Designing a minibinder against a YqaJ viral recombinase domain protein

The target, a YqaJ viral recombinase domain-containing protein from Mycoplasmatota: MKRYYYNNKDYFIDKVNKKVIINPELHQKLLNKECVYPYTNFKYGYKKIGGSSLGDILKSTAFSSPFKAFCNYAYLAPKPLIKKYINAGIAIEPKVIDLIDKTLNKNKKDNEPRYDVRGIKAEDYNYNYFKDYDDLINGVPDGLLYYKNYTVLLEIKTAGETKYSTWLNGVPENYKKQAQLYAYILGIQKYWIVTTFLKEEDYFDPENYPINQRRLKKFAFEVNVEEAKDDLEYAKNWYKQFIYKGESPEYNTTRDGELLEYLECENEEQWAALIVKWKKLGKCDPDFEG

The starting binder, 93 residues long: SDDEILDEELREAFKEIQKKFKKAGSNSKGRKEYKEALNKMIGLLSLASLKSDDDDEDKLIDELVDKIESMKEDPSSNYDEFEDLFKKFMKKR

This is the structural model for those sequences.
């Protein structure tokens, strides 16, 4: 299903207070997980906290949007407009996990302790690794590394080569917050963000990414327990404040402009017209279907 | 140890860069082979960075990668500095 909900039917835009209000009847169905996919018996409700939207809740960067996080959790956001970055991440992540495993264990003797490096497949955990840890937190770490008596949570990133110097001066805070919170929830004291840096041509054929000829950098961190504890409590209180109420945080007309264009669509015809506009302006892939 | 094999690969890649540098200005094939040798060194330096727990070593690796990237654009750019820095890096290991 490409689009769930429309303006003035499933939700309402309050332009005076700059927020979105979910239709009360829909809101109750979402809270109770009573919404039904067309042509199936599968039921769904509001999404849990997790993924890239966590950084938005925590206001981890200048571009963070708690409004965008709300819309994502309420099925009020479009699919990604540009897919090459996601496709590269999917194709390259297993290659990085394999590289870590082979590099750290290369030429170890039979009596030497080995690193146990595990990529985590989201489908093996029904897209929620944290099911038994928390009712509101959802997510899947990219991997885990076990060595002797300690564990490291692994988060794998791909970035363009022009970002390399920027990353050396500081890993993006939203990625740190996400990895740190995942590690904290699992009781893990260490996390690595391992990033490989792509040339533009690599986005056209990520399946054949020449990982041994590209820059790769490990950024190693220890969990700040007090920060992670505060972040988790903040995120849970945020979810109760907005999702349970069915009313969004305040939006910003500049920061959230494209999302607001999407949200103003009242029907399929208006959505189709917006897609044509976005394609003409180069804001989405030429084959974007919505 | 596992560092000994990586160190040998690093030394071999360094010798290959020196060899290909001599022909890097001669023709497009020489230039291409030089870039390939440089790319192999970047890959090995990335492995060294992955294994490293030493901040000073990490800084040397970062500097080496910066020199190599300039050498891809202009073969002689920072070449002497790269050689000196690589020898310093290997001596520290």
């Amino acid at each position: 299903m490409k689009r769930y909900y429309y303006n003035n039917k499933d939700y309402f835009i309050d332009k005076v207070n700059k927020k979105v209000i979910i239709n009360p009847e829909l809101h109750q169905k979402l809270l109770n997980k009573e919404c039904v996919y067309p042509y199936t018996n599968f039921k769904y409700g509001y999404k849990k906290i997790g993924g890239s939207s966590l950084g938005d809740i925590l206001k981890s960067t200048a571009f963070s949007s708690p409004f965008k996080a709300f819309c994502n959790y309420a099925y009020l956001a479009p699919k990604p407009l540009i897919k090459k970055y996601i496709n590269a991440g999917i194709a390259i992540e297993p290659k990085v996990i394999d590289l870590i495993d082979k590099t750290l264990n290369k030429n170890k003797k039979d009596n030497e302790p080995r690193y146990d490096v595990r990529g985590i497949k989201a489908e093996d955990y029904n897209y929620n690794y944290f099911k038994d840890y928390d009712d509101l937190i959802n997510g899947v770490p990219d991997g885990l590394l076990y060595y002797k008596n300690y564990t490291v949570l692994l988060e794998i990133k791909t970035a363009g080569e022009t970002k390399y110097s920027t990353w050396l001066n500081g890993v993006p805070e939203n990625y740190k917050k996400q990895a740190q919170l995942y590690a904290y929830i699992l009781g893990i004291q260490k996390y690595w963000i391992v990033t490989t840096f792509l040339k533009e041509e690599d986005y056209f054929d990520p399946e054949n990414y020449p990982i041994n000829q590209r820059r790769l950098k490990k950024f190693a961190f220890e969990v700040n327990v007090e920060e992670a504890k505060d972040d988790l409590e903040y995120a849970k209180n945020w979810y109760k404040q907005f999702i349970y109420k069915g009313e969004s945080p305040e939006y910003n007309t500049t920061r959230d402009g494209e999302l607001l264009e999407y949200l103003e669509c009242e029907n399929e015809e208006q959505w189709a017209a917006l897609i044509v506009k976005w394609k003409k302006l180069g804001k989405c892939d030429p084959d974007f279907e919505g | 140890s596992d560092d000994e094999i990586l160190d040998e690969e690093l030394r071999e890649a360094f010798k290959e860069i020196q060899k290909k540098f001599k022909k890097a200005g001669s023709n497009s094939k020489g230039r291409k082979e030089y870039k390939e040798a440089l790319n192999k060194m970047i890959g090995l330096l990335s492995l060294a960075s992955l294994k490293s727990d030493d901040d000073d070593e990490d800084k040397l690796i970062d500097e080496l990668v910066d020199k190599i990237e300039s050498m891809k654009e202009d073969p002689s750019s920072n070449y002497d500095e790269f050689e000196d820095l690589f020898k310093k890096f290997m001596k520290k290991r």

The site on the target includes a helical face bearing Leu99, Ile100, Thr103 and Lys106, next to a loop and strand running from Asn212 to Lys218. Tyr164 and Leu168 lie on another helix nearby. The binder meets this surface mainly with its second and third helices. Every structure and outcome here is computed, and none is measured experimentally.

Round 1. D62L changes binder Asp62 in helix 3, which hydrogen-bonds to target Tyr164, packs against Leu168 and forms a salt bridge with Lys217. The variant is predicted to bind far less strongly than the starting design. It has no reliable modelled pose, but leucine can form neither polar interaction, which likely explains the loss.

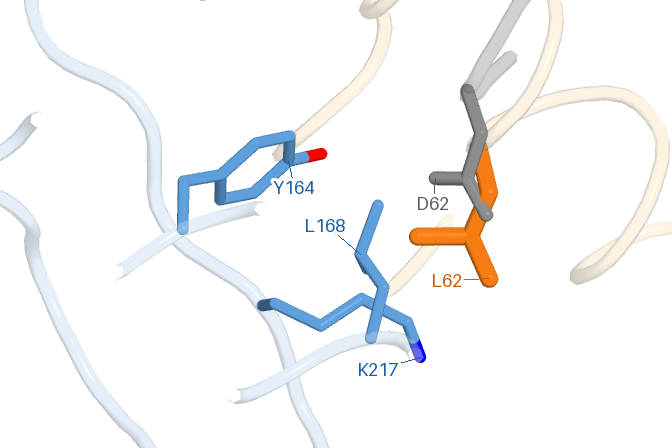
D62L beside target Tyr164, Leu168 and Lys217, with the old side chain gray, the new one orange and target residues blue. Only one of the repeated predictions is pictured each time, with dashes for its possible hydrogen bonds; the description keeps to bonds found in a majority of the models.

Round 2. N39D and L50R both alter helix 2. Binder Asn39 rests against target Gln213, while Leu50 nestles among Ile100, Thr103, Leu216 and Lys218, its backbone hydrogen-bonding to Lys218. The model estimates that the pair greatly diminishes binding, and it cannot place the binder with confidence. A charged arginine in a largely hydrophobic pocket is a plausible cause, though the two substitutions cannot be separated.

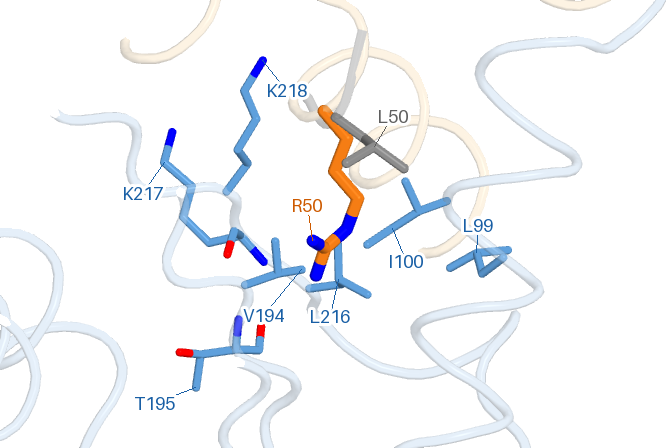
L50R overlaid on the earlier pose, near target Leu99, Ile100, Val194, Leu216 and Lys218.

Round 3. E69K reverses a charge in helix 3, where binder Glu69 packs and forms a salt bridge with target Arg215 but also sits close to the negative Glu161. The prediction is a much more potent binder, which becomes the current lead. Lys69 only grazes Glu161 and Tyr164. Arg215 now interacts with binder Ser46 and Asp62, and Val65 gains packing on Tyr164. Relieving repulsion and freeing Arg215 for other partners apparently outweighs the lost salt bridge.

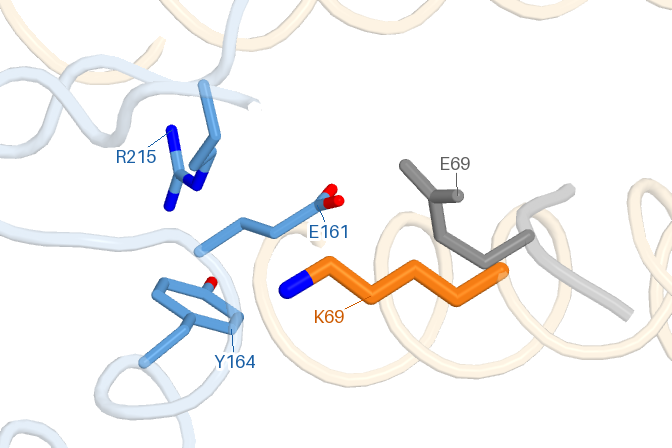
E69K with target Glu161, Tyr164 and Arg215.

Round 4. S52N changes binder Ser52, in the loop after helix 2, whose backbone hydrogen-bonds to target Lys218. On this prediction, binding is about the same, so the current lead stays. Asn52 keeps that bond, although Ser46 loses its bond to Arg215. A contact made through the backbone probably leaves some freedom in the side chain.

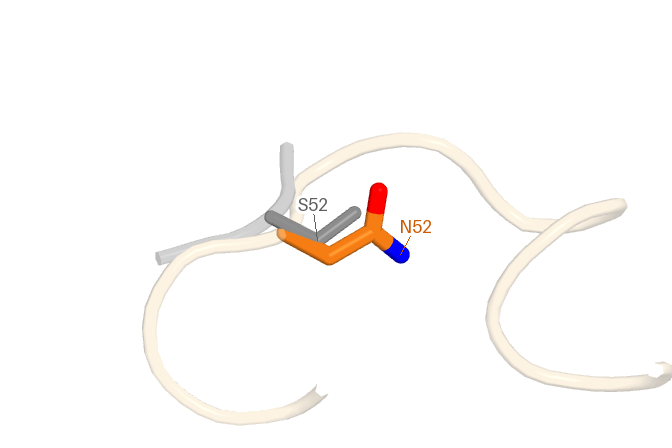
S52N, with no target residue close enough to be drawn.

Round 5. L50M puts methionine in place of binder Leu50, amid target Ile100, Thr103, Leu216 and Lys218. Against the current lead, this is predicted to leave a far poorer binder. No dependable pose emerges. Methionine is hydrophobic but unbranched and more flexible, so the pocket seems to depend on leucine's shape as well as its greasiness.

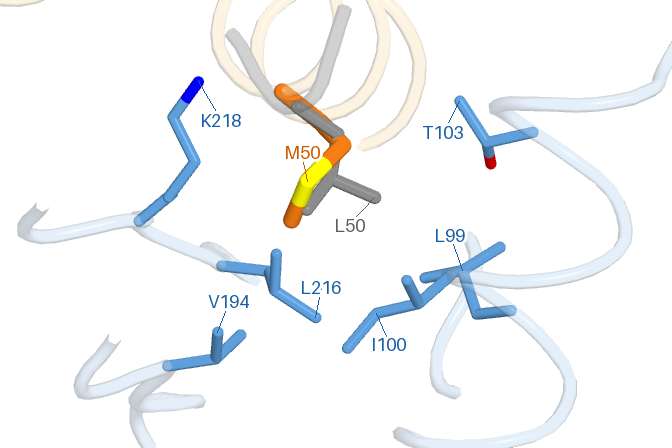
L50M among target Leu99, Ile100, Thr103, Val194, Leu216 and Lys218.

Round 6. L50W places an aromatic ring at the same binder position, where leucine packs between the target's helix and strand. This variant is expected to bind much less strongly, and its placement is again uncertain. Tryptophan may simply be too bulky. Taken with arginine and methionine, it suggests a pocket closely fitted to leucine.

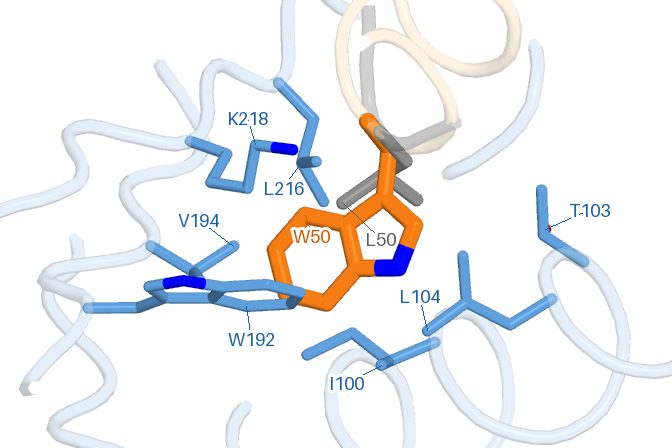
L50W overlaid on the earlier pose, near target Ile100, Thr103, Leu104, Trp192, Val194 and Leu216.

Round 7. N39Y and D58E change peripheral binder residues: in the current lead, Asn39 brushes target Asn212 and Gln213, and Asp58 in helix 3 just reaches Lys217. The model estimates that they sharply diminish binding. Yet Tyr39 packs and hydrogen-bonds with Lys199, Glu58 forms a salt bridge with Lys217, and binder Lys72 forms one with Glu161. Ser46 loses its bond to Arg215, but that was harmless in round 4. The contacts do not explain this result.

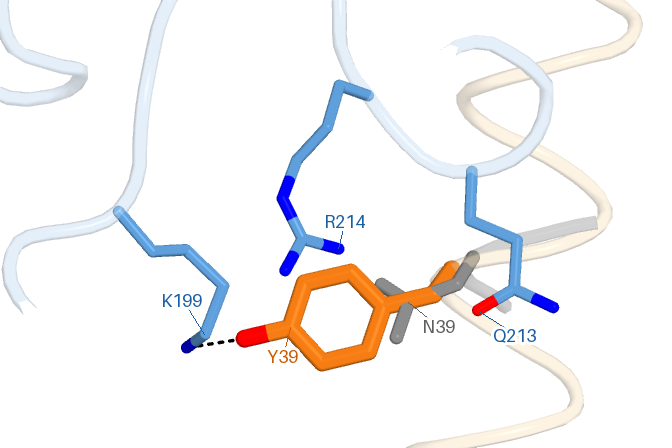
N39Y with target Lys199, Gln213 and Arg214.

Round 8. S46A and I61L come together. Binder Ser46 in helix 2 hydrogen-bonds to target Arg215 and to the backbone of Arg214 and Leu216, and it packs on Leu216. Ile61 in helix 3 only skims Arg215. The pair is predicted to make the binder far less potent, with no trustworthy pose. Losing the hydroxyl that anchors the target's backbone is the likelier cause, though I61L could also disturb the binder's own packing.

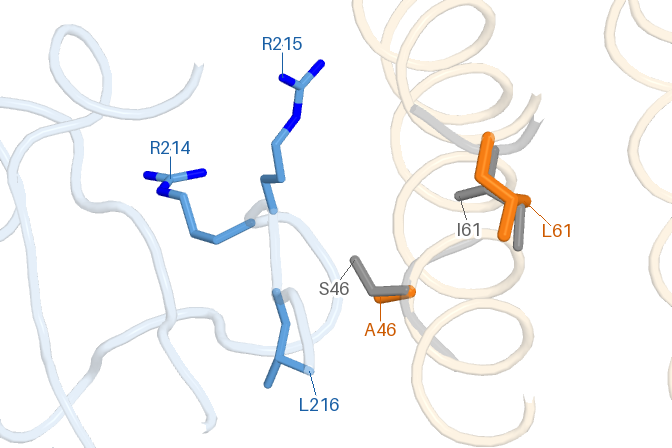
S46A and I61L with target Arg214, Arg215 and Leu216.

Round 9. D62S shortens binder Asp62, which now forms salt bridges with target Arg215 and Lys217 besides contacting Tyr164 and Leu168. On this prediction, binding is much weaker. The model settles on no clear arrangement. Serine can still hydrogen-bond, so polarity alone appears insufficient without aspartate's charge and reach.

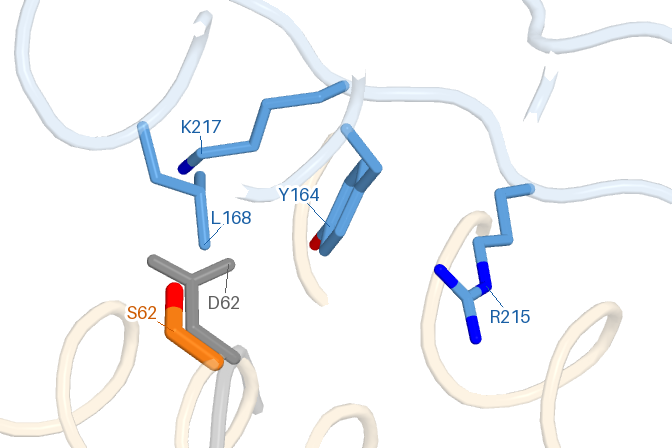
D62S with target Tyr164, Leu168, Arg215 and Lys217.

Round 10. D62Y swaps that same binder aspartate, with its salt bridges and its bond to target Tyr164, for a large aromatic residue. The expected result is a far poorer binder than the current lead, with no convincing pose. Leucine, serine and tyrosine differ widely, but all lack negative charge, which is probably what this spot beside Arg215 and Lys217 requires.

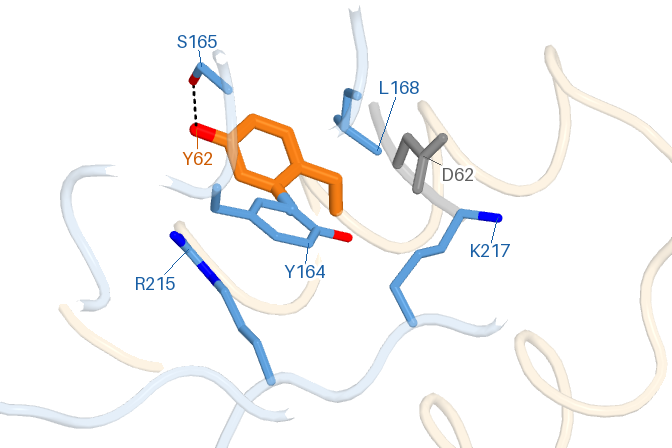
D62Y with target Tyr164, Ser165, Leu168, Arg215 and Lys217.

Round 11. V65G removes the side chain of binder Val65, which packs against target Tyr164 and Arg215 from helix 3. The variant is predicted to bind more strongly, and it becomes the current lead. Gly65 hardly contacts Arg215, but binder Asp66 gains a salt bridge with it. Asp62 trades its Arg215 salt bridge for a backbone hydrogen bond and now packs on Tyr164. The Ser46 bond to Arg215 and the Asp53 salt bridge with Lys218 disappear. Glycine usually destabilizes a helix, but here the extra room may let helix 3 sit better against the target.

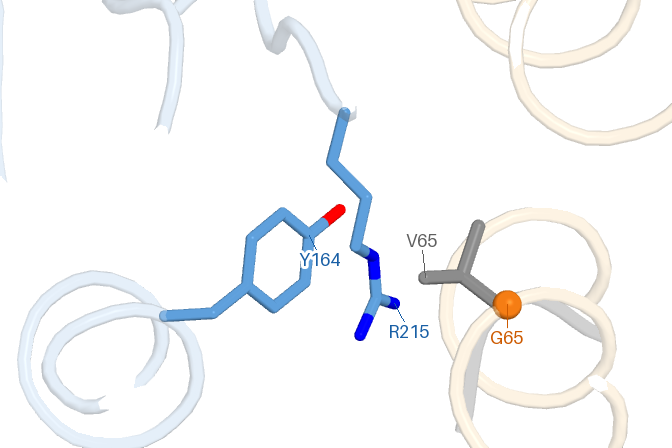
V65G with target Tyr164 and Arg215.

Round 12. G43F adds a ring at binder Gly43 in helix 2, which lies in faint contact with target Asn212 and Gln213. The model estimates that this greatly diminishes binding. Phe43 packs on Leu99 and Asn212, but binder Ile42 and Ser46 lose their contacts with Arg214, and Asp62 stops packing on Tyr164. The ring probably wedges the binder out of its preferred position.

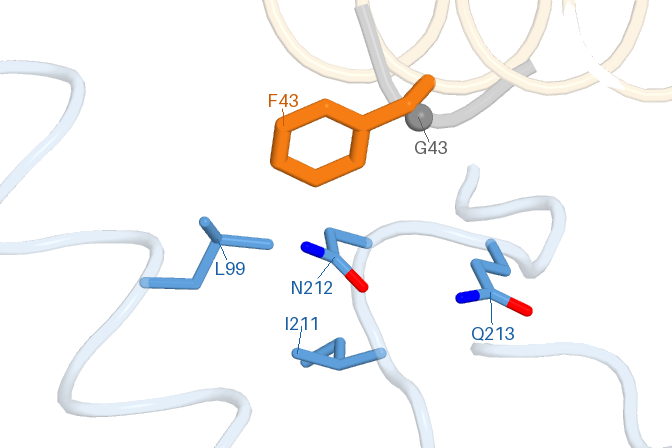
G43F with target Leu99, Ile211, Asn212 and Gln213.

Round 13. E36D and L47Q both change helix 2. Binder Glu36 has no persistent target contact, while Leu47 packs on target Leu99 and Thr103. Together they are predicted to make the binder more potent, and both enter the current lead. Asp36 remains uninvolved, whereas Gln47 keeps the Thr103 packing and hydrogen-bonds to Lys106. Binder Ile5 also gains packing on Lys106, and Asp2 a backbone bond to Asn107. Glutamine plausibly suits this polar rim of the hydrophobic patch, though its effect is not isolated.

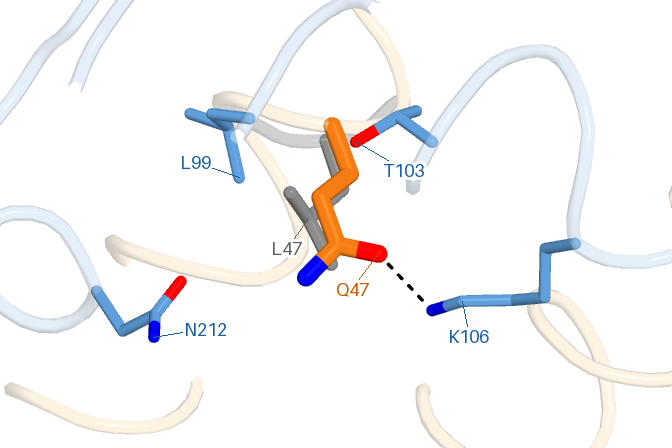
L47Q with target Leu99, Thr103, Lys106 and Asn212.

Round 14. D3W and D58E alter binder Asp3, in the N-terminal loop, and Asp58, which lightly touch target Asn107 and Lys217 respectively. On this prediction, binding is essentially no different, and neither substitution is kept. Trp3 still only grazes Asn107, and Glu58 again forms a salt bridge with Lys217, perhaps too exposed to add much. This hints that N39Y was the problem in round 7, although the designs differ elsewhere too.

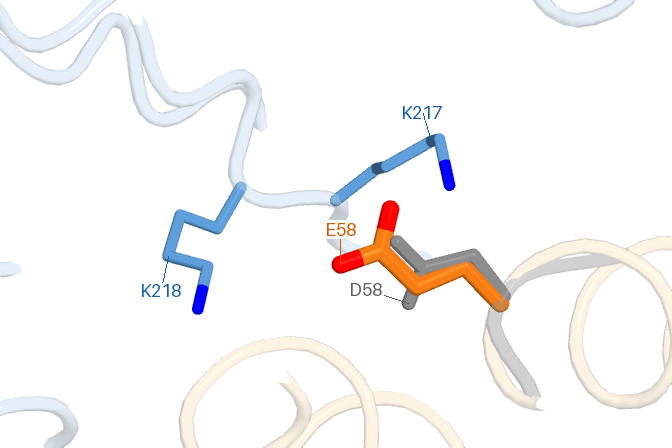
D58E with target Lys217 and Lys218.

The best design comes from round 13 and carries E36D, L47Q, V65G and E69K. It has a confidently modelled interface and is predicted to bind far better than the start.

Its sequence: SDDEILDEELREAFKEIQKKFKKAGSNSKGRKEYKDALNKMIGLLSQASLKSDDDDEDKLIDELGDKIKSMKEDPSSNYDEFEDLFKKFMKKR

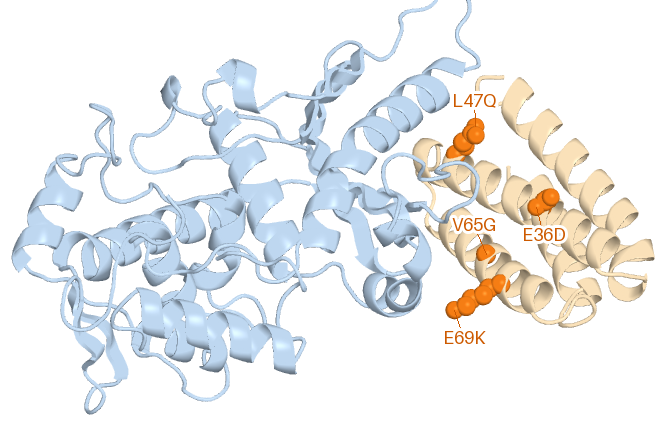
The final complex, with the target pale blue, the binder pale orange and side chains that differ from the start as orange spheres.

For this target, the predictions favor leucine at binder position 50, fitted against target Ile100, Thr103 and Leu216, and aspartate at 62, beside Tyr164 and Lys217. They also appear to favor serine at 46 to hold the backbone of Arg214 and Leu216. Around these anchors, they prefer glycine at 43 and 65, lysine over glutamate at 69 near target Glu161, and probably glutamine at 47 to reach Lys106. Positions 3, 52 and 58 look more tolerant. Avoid reshaping Leu50, removing the charge at 62, or adding bulk at 43 and possibly 39, even when the larger side chain makes new contacts.